The binder covers a stretch of β-sheet on the outer-membrane lipoprotein LolB from Oxalobacteraceae. This surface carries many arginines, interspersed with acidic, small polar and valine side chains.

Target sequence: MLKKLLPLTLVCLSLSACSTLSSPFSSGAAPSANTVAPYREQVELTGRLNVVYQKDDKPESATVNFNWQQTAQRTDVTLYSPVGSTLATIAVTPREAVLTQSGKAPRSAPDVDTLSAQMLGWSLPVSGLRDWLQGYAVGADGKRFVASPANDSVTTKDGWRLRYVSWQEVGQNAADKTPGALPQPRRIDAERNASAQADAVSLRIVLDPAPSAPAP

The binder is a nanobody, with this starting sequence: DVQLVESGGGLVQPGGSLRLSCAASGFTFSNHDMGWFRQAPGKEREFIGAIMGSFGITYYEVSEKGRFTISRDNSKNTLYLQMNSLRPEDTAVYYCAALSADDGPSRVDYWGQGTLVTVSS

In silico complex, binder last:
């Protein structure tokens, strides 16, 4: 009898080691009226990204289309050329990030933001974007920020300046007429100034309207 | 009504400088990226560069290589183009543009009337 109790106790203790990419915003109070929808751990977003970055001490720009598939445990980002060719894929779990450029061997690292800077030549802040794309951020004061047309700007804890420039309504199509529909961000501008650790980068993110149901 | 009104064009000698201004009204200036375009006689209109509404980040078409500087003053709803080391091939009508939020320089929401710059001895 005593020997059987010790193995069960040890197994129970080991089950507490799991981790997720879950956002603190998924469990918070619902935002007030005229703000974004409650945070969703499962979402698919598409859009376009313009980046201005430094190459050989000169600003350069690139435009890509993207697909963003997110769960509590995983983020999958696909970057496409303007003509639809896959340029790169990024898969992020709690343990690692894996980035694959078309025609090249995949690379992995624990930190996706550093990995993207090394492989793409510019930093894609995937960890921040999990919150920012839905209108959520942790401000430099450590407090919850929830975007709205009346409160459209924040500096994040990680030193990014965000501005939510324009808005669209949530629905299956642009003609969703449901009263009380909440705004979704349409255009998000983000900037990080140069520092000792990283070059300046700025992003213009334009989101397609999200469907009323999560991706299958 | 949306208006974009360019000024500061004129005749200038090669090697000279000009500063163009564009006064904007009838829309929320700080929400639009702003661009400069030009059209030389007999040629298609070409993109010079743009400046974002947020944070003032600029980008340029490569051919202008450091001679032109775009700036904006959101408090005055004004866009600027500083042109240095001017050459006869810079002779053109210069247009201010309010760019699409979605498409950047690929789609222009509003055009100005243009201002003529002539670079000649």
């Amino acid at each position: 009898m005593l020997k059987k109790l010790l193995p069960l106790t040890l197994v129970c203790l080991s089950l507490s080691a799991c981790s997720t990419l879950s956002s603190p915003f998924s469990s918070g109070a619902a935002p007030s009226a005229n703000t974004v929808a409650p945070y969703r751990e499962q979402v698919e977003l598409t859009g376009r990204l313009n980046v201005v970055y430094q190459k050989d001490d000169k600003p350069e720009s690139a435009t890509v289309n993207f697909n963003w598939q997110q769960t509590a445990q995983r983020t999958d980002v696909t970057l496409y050329s303007p003509v639809g060719s896959t340029l790169a894929t990024i898969a992020v779990t709690p343990r690692e990030a894996v980035l694959t450029q078309s025609g090249k061997a995949p690379r992995s690292a624990p930190d996706v933001d550093t990995l993207s800077a090394q492989m793409l030549g510019w930093s894609l802040p995937v960890s921040g974007l999990r919150d920012w794309l839905q209108g959520y951020a942790v401000g430099a004061d450590g407090k919850r920020f929830v975007a709205s047309p009346a409160n459209d700007s924040v500096t994040t804890k990680d030193g990014w300046r965000l501005r939510y420039v324009s808005w669209q309504e949530v629905g299956q199509n642009a003609a969703d007429k449901t009263p009380g529909a909440l705004p979704q961000p349409r255009r998000i501008d983000a900037e990080r100034n140069a520092s000792a650790q990283a070059d300046a980068v700025s992003l213009r993110i334009v989101l397609d309207p999200a469907p009323s149901a999560p991706a299958p | 009504d949306v208006q974009l009104v360019e000024s500061g064009g004129g005749l200038v000698q090669p090697g000279g400088s000009l500063r163009l201004s564009c006064a904007a009204s009838g829309f929320t200036f700080s929400n639009h990226d702003m661009g400069w375009f030009r059209q030389a006689p007999g040629k298609e209109r070409e993109f010079i560069g743009a400046i974002m509404g947020s944070f003032g980040i600029t980008y340029y078409e490569v051919s202008e290589k450091g001679r032109f500087t775009i700036s904006r003053d959101n408090s005055k709803n004004t866009l600027y183009l500083q042109m240095n080391s001017l050459r006869p091939e810079d002779t053109a009508v210069y247009y201010c543009a309010a760019l699409s939020a979605d498409d950047g320089p690929s789609r222009v929401d509003y055009w100005g009337q243009g201002t003529l710059v002539t670079v000649s001895s």

Residues are numbered sequentially along each chain, not by an antibody scheme. All structures, and all verdicts on whether a change helps, harms or preserves binding, are computed rather than measured. Each round modifies the current lead, the best design so far.

## Round 1: position 55

The change is F to V at position 55 in CDR2, where the phenylalanine rests against target R161, L162, D189, A190 and E191. The mutant should bind far less avidly than the current lead, which stays in place. It cannot be placed reliably on the target, perhaps because valine is too short to cover this patch.

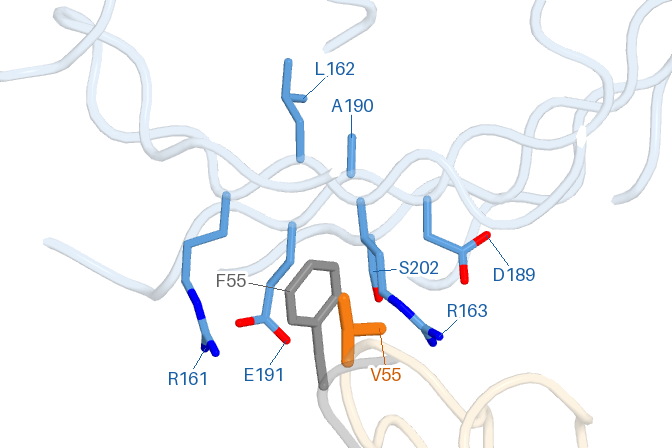
F to V at position 55 on the earlier pose, with the old side chain gray, the new one orange and target residues, including R161, D189 and E191, blue. Each close-up shows one of several predicted models, with close polar atoms joined by dashes; a bond that most other predictions lack is treated as absent in the text.

## Round 2: positions 102 and 104

CDR3 takes D to G at position 102 and G to Q at position 104. The aspartate pairs with target R186, contacts V206 and has a backbone hydrogen bond to R48; the glycine grazes target R204. The predicted interaction loses much of its strength against the current lead, and no convincing pose emerges. Either the lost charge or the added bulk could be responsible.

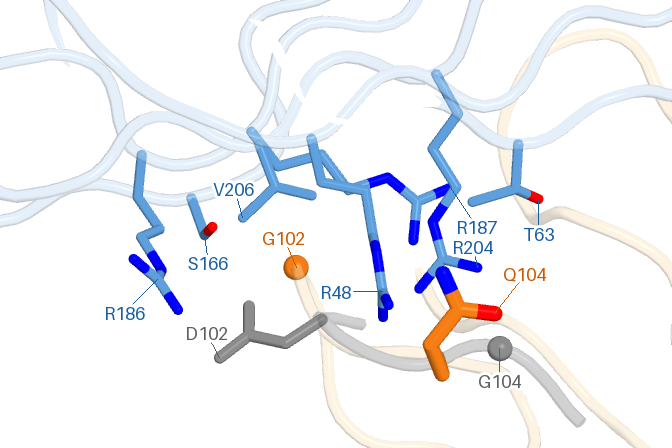
D to G at position 102 and G to Q at position 104, near target R48, R186 and R204.

## Round 3: position 54

This round tries S to F at position 54, replacing a CDR2 serine that hydrogen-bonds to target R163 and D189. Computationally, the variant binds very unfavorably compared with the current lead. Its placement is uncertain, but a phenyl ring cannot replace the hydroxyl's bonds and probably needs too much room.

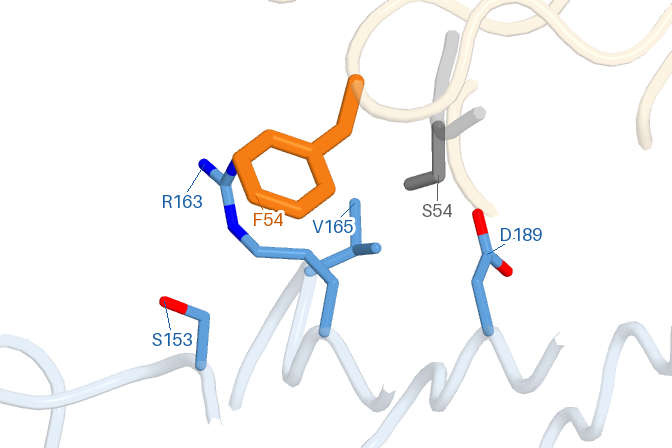
S to F at position 54, near target R163, V165 and D189.

## Round 4: position 55

The change is F to L at position 55, replacing the ring that lies across target R161, L162 and D189 to E191. The predicted outcome for binding is a steep decline from the current lead, with no dependable pose. Since neither leucine nor valine substitutes, the patch seems to need a broad, flat side chain more than hydrophobicity alone.

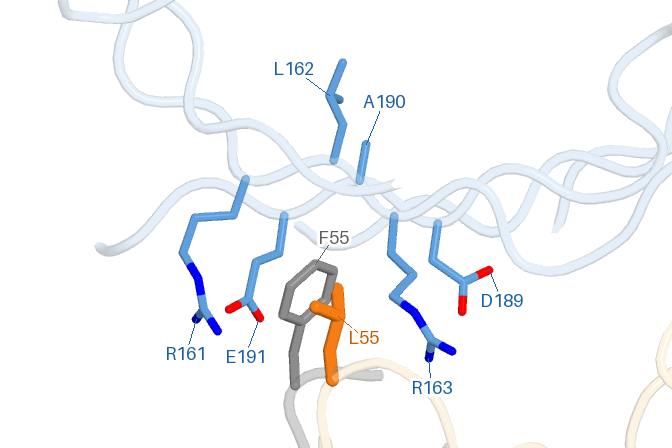
F to L at position 55, near target R161, L162 and E191.

## Round 5: position 31

CDR1 takes N to D at position 31, where the asparagine hydrogen-bonds to target R163 and touches V165. This is expected to strengthen the complex, and the variant becomes the current lead. The aspartate forms a salt bridge with target R163. That charge pairing apparently outweighs losing both the valine contact and the backbone bond from binder S30 to the same arginine.

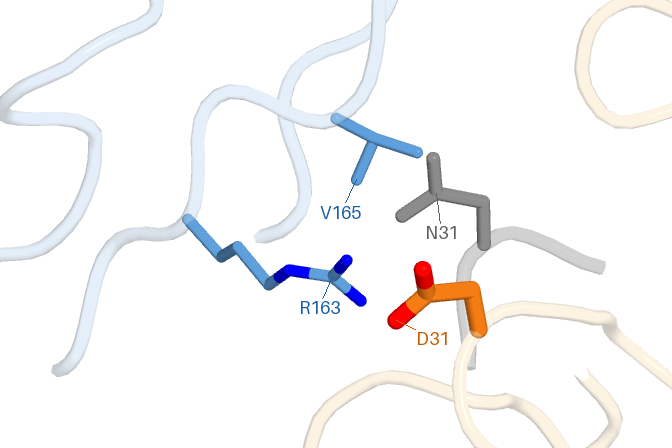
N to D at position 31, near target R163 and V165.

## Round 6: positions 54 and 102

S to K at position 54 comes with D to V at position 102. The serine bonds to target R163 and D189, the aspartate to target R186 and R48. The mutant should bind much less avidly than the current lead, and it has no trustworthy pose. Both changes make the binder more positive opposite arginines, a plausible cause, though their effects cannot be separated.

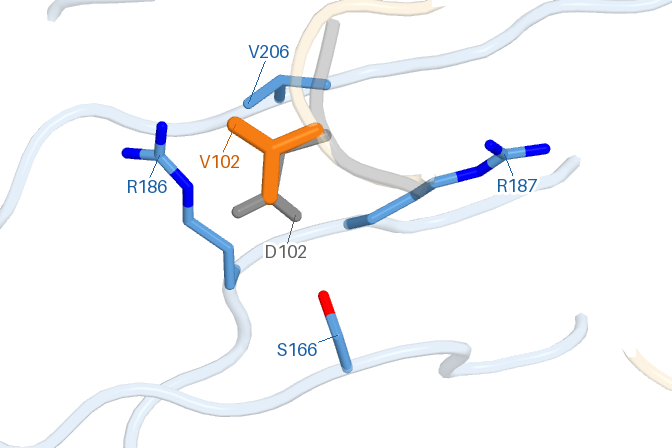
D to V at position 102 on the earlier pose, near target R186, R187 and V206.

## Round 7: position 104

The change is G to D at position 104, where the glycine only brushes target R204. The modelled interaction loses strength against the current lead. The aspartate meets target T63 and CDR1 gains contacts, while binder M52 parts from target D189. These contacts do not clearly explain the decline; the loop may prefer glycine's flexibility.

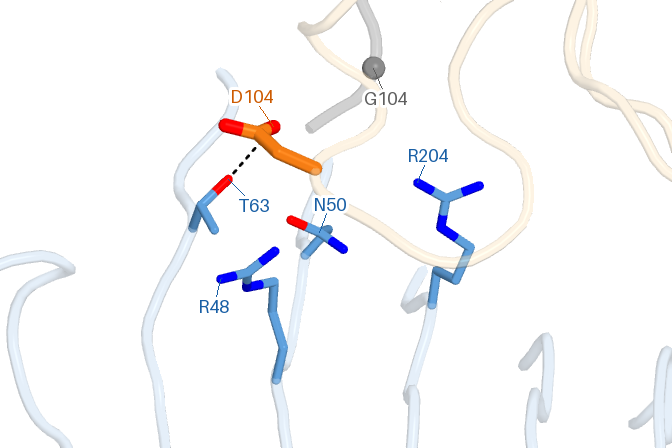
G to D at position 104, with the old binder on the new pose, near target N50, T63 and R204.

## Round 8: positions 31 and 102

D to Y at position 31 and D to Q at position 102 replace the salt-bridge partners of target R163 and R186, respectively. Computationally, this binder compares unfavorably with the current lead. The tyrosine leans on target R163 and the glutamine on target R186 and V206. Neutral packing seems a poor exchange for charge pairing, although neither change is tested alone.

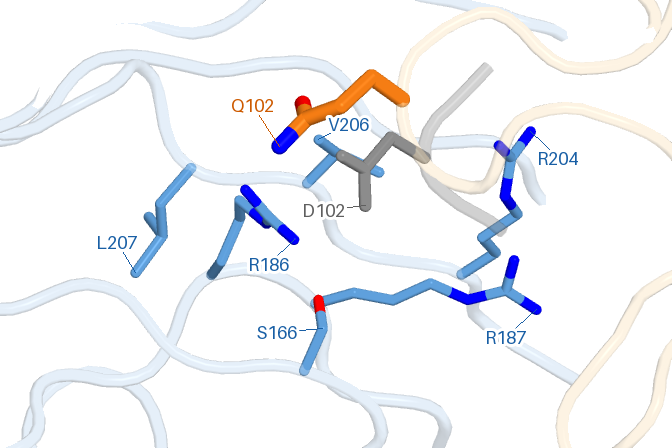
D to Q at position 102, near target R186 and V206.

## Round 9: positions 58 and 105

The changes are T to N at position 58 in CDR2 and P to L at position 105 in CDR3. The threonine hardly reaches target V52, and the proline has no consistent partner. The predicted outcome is a large decline from the current lead. No reliable pose results, and the old contacts offer no explanation; altered loop shape is one possibility.

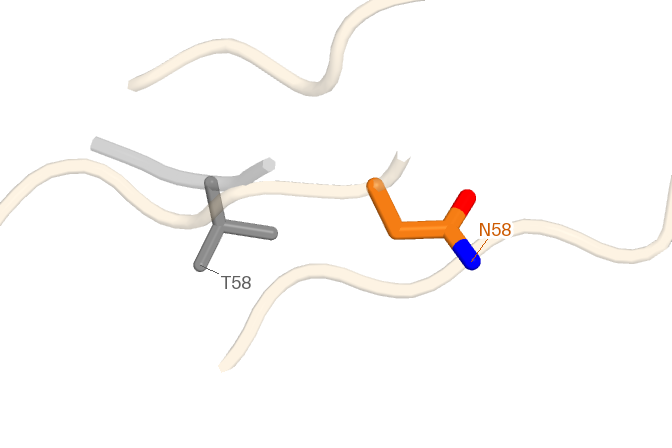
T to N at position 58 on the earlier pose, with no target residue close enough to draw.

## Round 10: position 52

CDR2 takes M to R at position 52, where the methionine lies against target D189. This is expected to leave the complex about as strong, so the current lead stays. The arginine hydrogen-bonds to target N50 and S202 but sits near the like charge of R204. CDR1 gains contacts while binder A101 loses its backbone bond to target R187, so gains and costs may cancel.

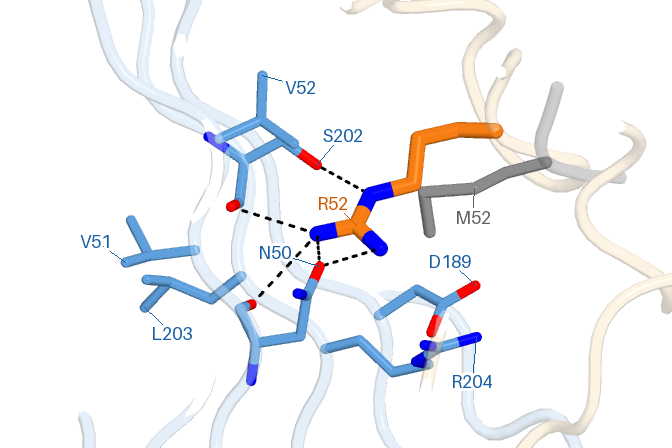
M to R at position 52, near target N50, S202 and R204.

## Round 11: position 57

The change is I to T at position 57, a CDR2 residue packed against target V52, E191 and S202. The mutant should bind far more avidly than the current lead, and it takes over that role.

The threonine hydrogen-bonds to target R161 and E191, and the pose shifts. Binder S30 and D31 gain backbone bonds to target R163 and R187, respectively, while binder D33 loses its salt bridge to R187. Binder M52 and F55 leave target D189, with the methionine now meeting E191. A hydroxyl probably suits these charged neighbours better than a hydrocarbon does, though the repositioning may also contribute.

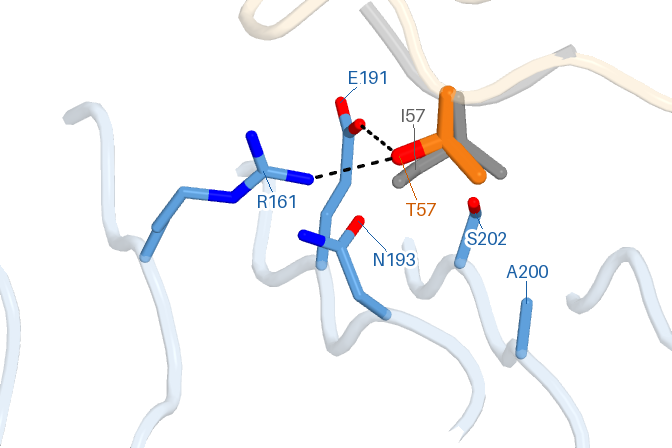
I to T at position 57, with the old binder on the new pose, near target R161, E191 and S202.

## Round 12: positions 30 and 106

S to V at position 30 in CDR1 accompanies S to K at position 106 in CDR3. The first serine bonds through its backbone to target R163; the second skims target S61. The predicted interaction is much weaker than the current lead's. Valine keeps the backbone bond and lysine finds no stable partner, so contacts explain little. Repulsion between the lysine and this arginine-rich face may play a part.

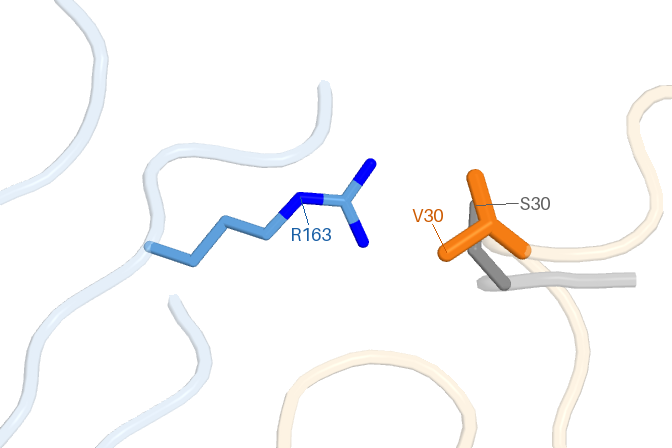
S to V at position 30, near target R163.

## Round 13: positions 52 and 105

This round combines M to T at position 52 with P to Q at position 105. The methionine now touches target E191 and S202, and the proline target V52 and S61. Computationally, the variant binds favorably compared with the current lead, and both changes are carried forward. The threonine hydrogen-bonds to target E191, which loses a backbone bond from binder F55, and the glutamine stays against target V52. The new hydroxyl may help, but neither change can be credited alone.

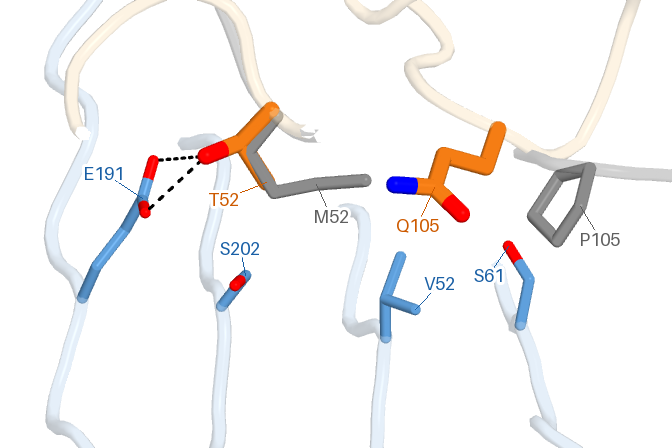
M to T at position 52 and P to Q at position 105, near target V52, S61, E191 and S202.

## Round 14: position 102

The change is D to E at position 102, where the aspartate pairs with target R186 and touches V206. The predicted outcome is essentially no change in binding, and the current lead is kept. Glutamate holds the salt bridge without the valine contact, suggesting that charge matters more here than length.

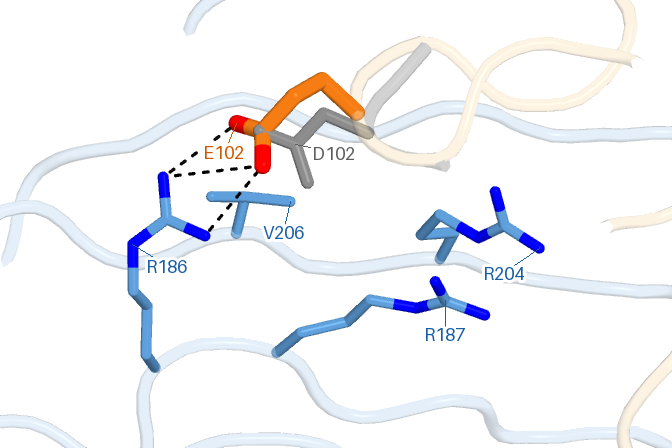
D to E at position 102, near target R186 and V206.

## Round 15: position 100

CDR3 takes S to R at position 100, whose backbone hydrogen-bonds to target R204. This is expected to weaken the complex relative to the current lead. The backbone bond survives, but binder D102, D103 and S106 lose their respective contacts with target V206, R48 and S61. The long, positive side chain may unsettle the rest of the loop.

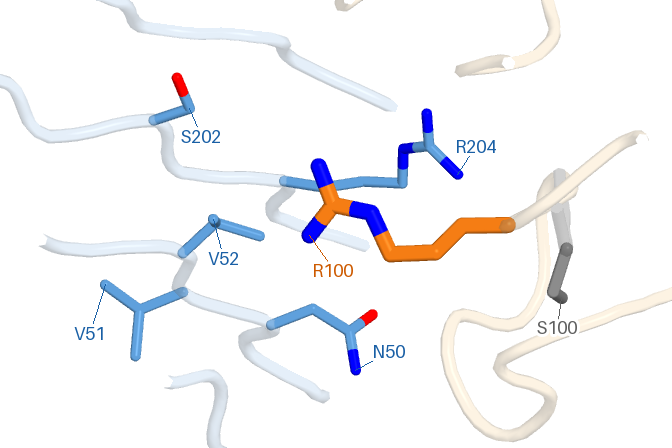
S to R at position 100, near target N50, S202 and R204.

## Round 16: positions 54 and 104

S to R at position 54 comes with G to Y at position 104. The serine bonds to target R163 and D189, while the glycine lightly touches target N50 and R204. The mutant should bind far less avidly than the current lead. In a shifted pose, the tyrosine reaches target V52, and the arginine pairs with target D189 but approaches R163 and R187. Binder S30 and D31 lose their bonds to this arginine pair, probably costing more than the new salt bridge returns.

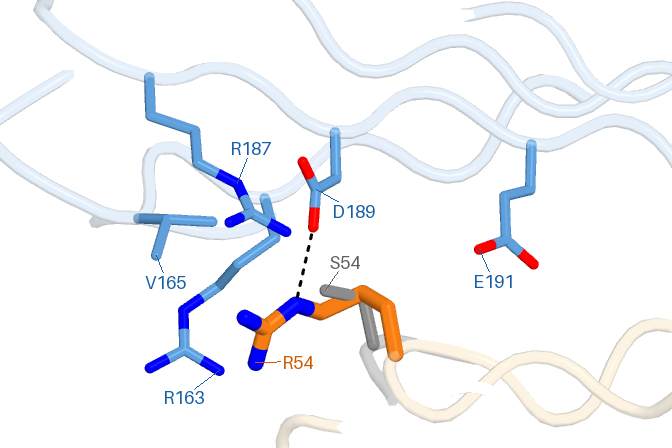
S to R at position 54, near target R163, R187 and D189.

## Round 17: position 54

S to Q at position 54 replaces the hydroxyl bonded to target R163 and D189 with a longer amide. The computed interaction loses a great deal of strength against the current lead, and no credible pose is found. Glutamine is neutral and can hydrogen-bond, so size is the likeliest problem it shares with phenylalanine, lysine and arginine here.

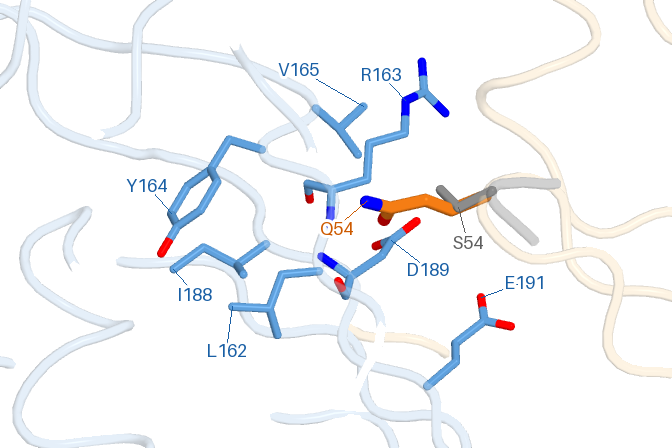
S to Q at position 54 on the earlier pose, near target R163, V165 and D189.

## Round 18: positions 104 and 106

The changes are G to N at position 104 and S to F at position 106. The glycine grazes target N50 and R204, and the serine now hydrogen-bonds to target N50, S61 and T63. Computationally, the variant binds unfavorably compared with the current lead. The asparagine contacts target S61 and A62, the ring covers target V52 and P59 to S61, and binder D102 leaves target V206. The added packing may not repay the lost hydrogen bonds or glycine's flexibility.

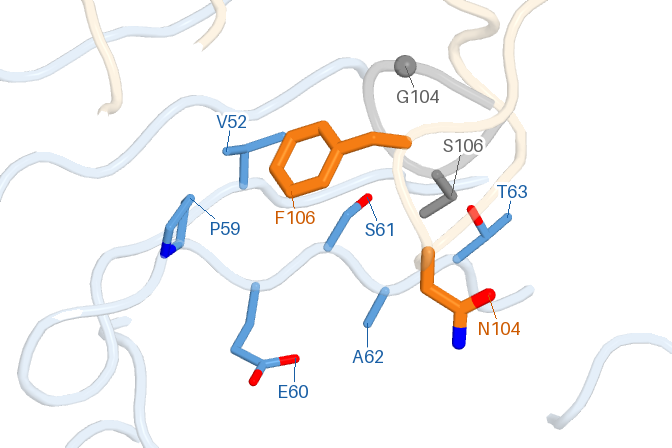
G to N at position 104 and S to F at position 106, with the old binder on the new pose, near target V52, S61 and T63.

## The best design and what the target favors

The best design comes from round 13 and is predicted to bind far better than the start, with a confidently modelled interface. It carries N to D at position 31, M to T at position 52, I to T at position 57 and P to Q at position 105.

Final sequence: DVQLVESGGGLVQPGGSLRLSCAASGFTFSDHDMGWFRQAPGKEREFIGAITGSFGTTYYEVSEKGRFTISRDNSKNTLYLQMNSLRPEDTAVYYCAALSADDGQSRVDYWGQGTLVTVSS

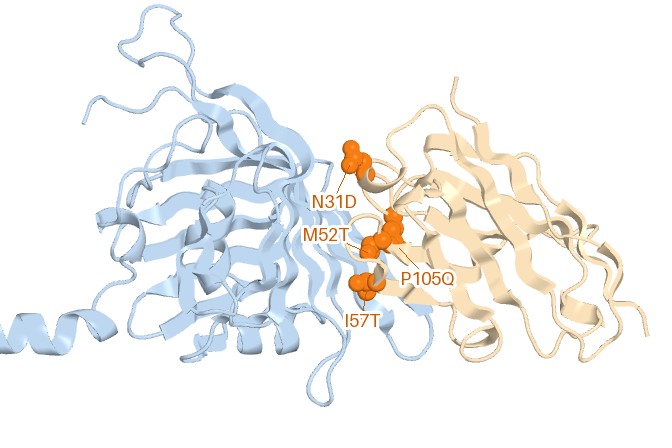
The whole final complex, with the target pale blue, the binder pale orange and side chains that differ from the start as orange spheres.

The predictions favor acidic side chains placed directly opposite arginines: binder D31, D33, D102 and D103 pair with target R163, R204, R186 and R48, respectively. Glutamate serves about equally at position 102, but an extra acid at position 104 is unfavorable.

In CDR2, they favor small hydroxyl side chains around an aromatic ring. Serine at position 54 bridges target R163 and D189, phenylalanine at position 55 covers target R161 to R163 and E191, and threonine at position 57 bonds to target R161 and E191. Threonine at position 52 fits this pattern, though it is tested only alongside glutamine at position 105. In CDR3, the favored design keeps serines at positions 100 and 106 and glycine at position 104.

The predictions argue against larger residues at position 54, aliphatic replacements at position 55 and trading salt bridges or hydrogen bonds for bulk. Added positive charge is at best neutral on this arginine-rich surface.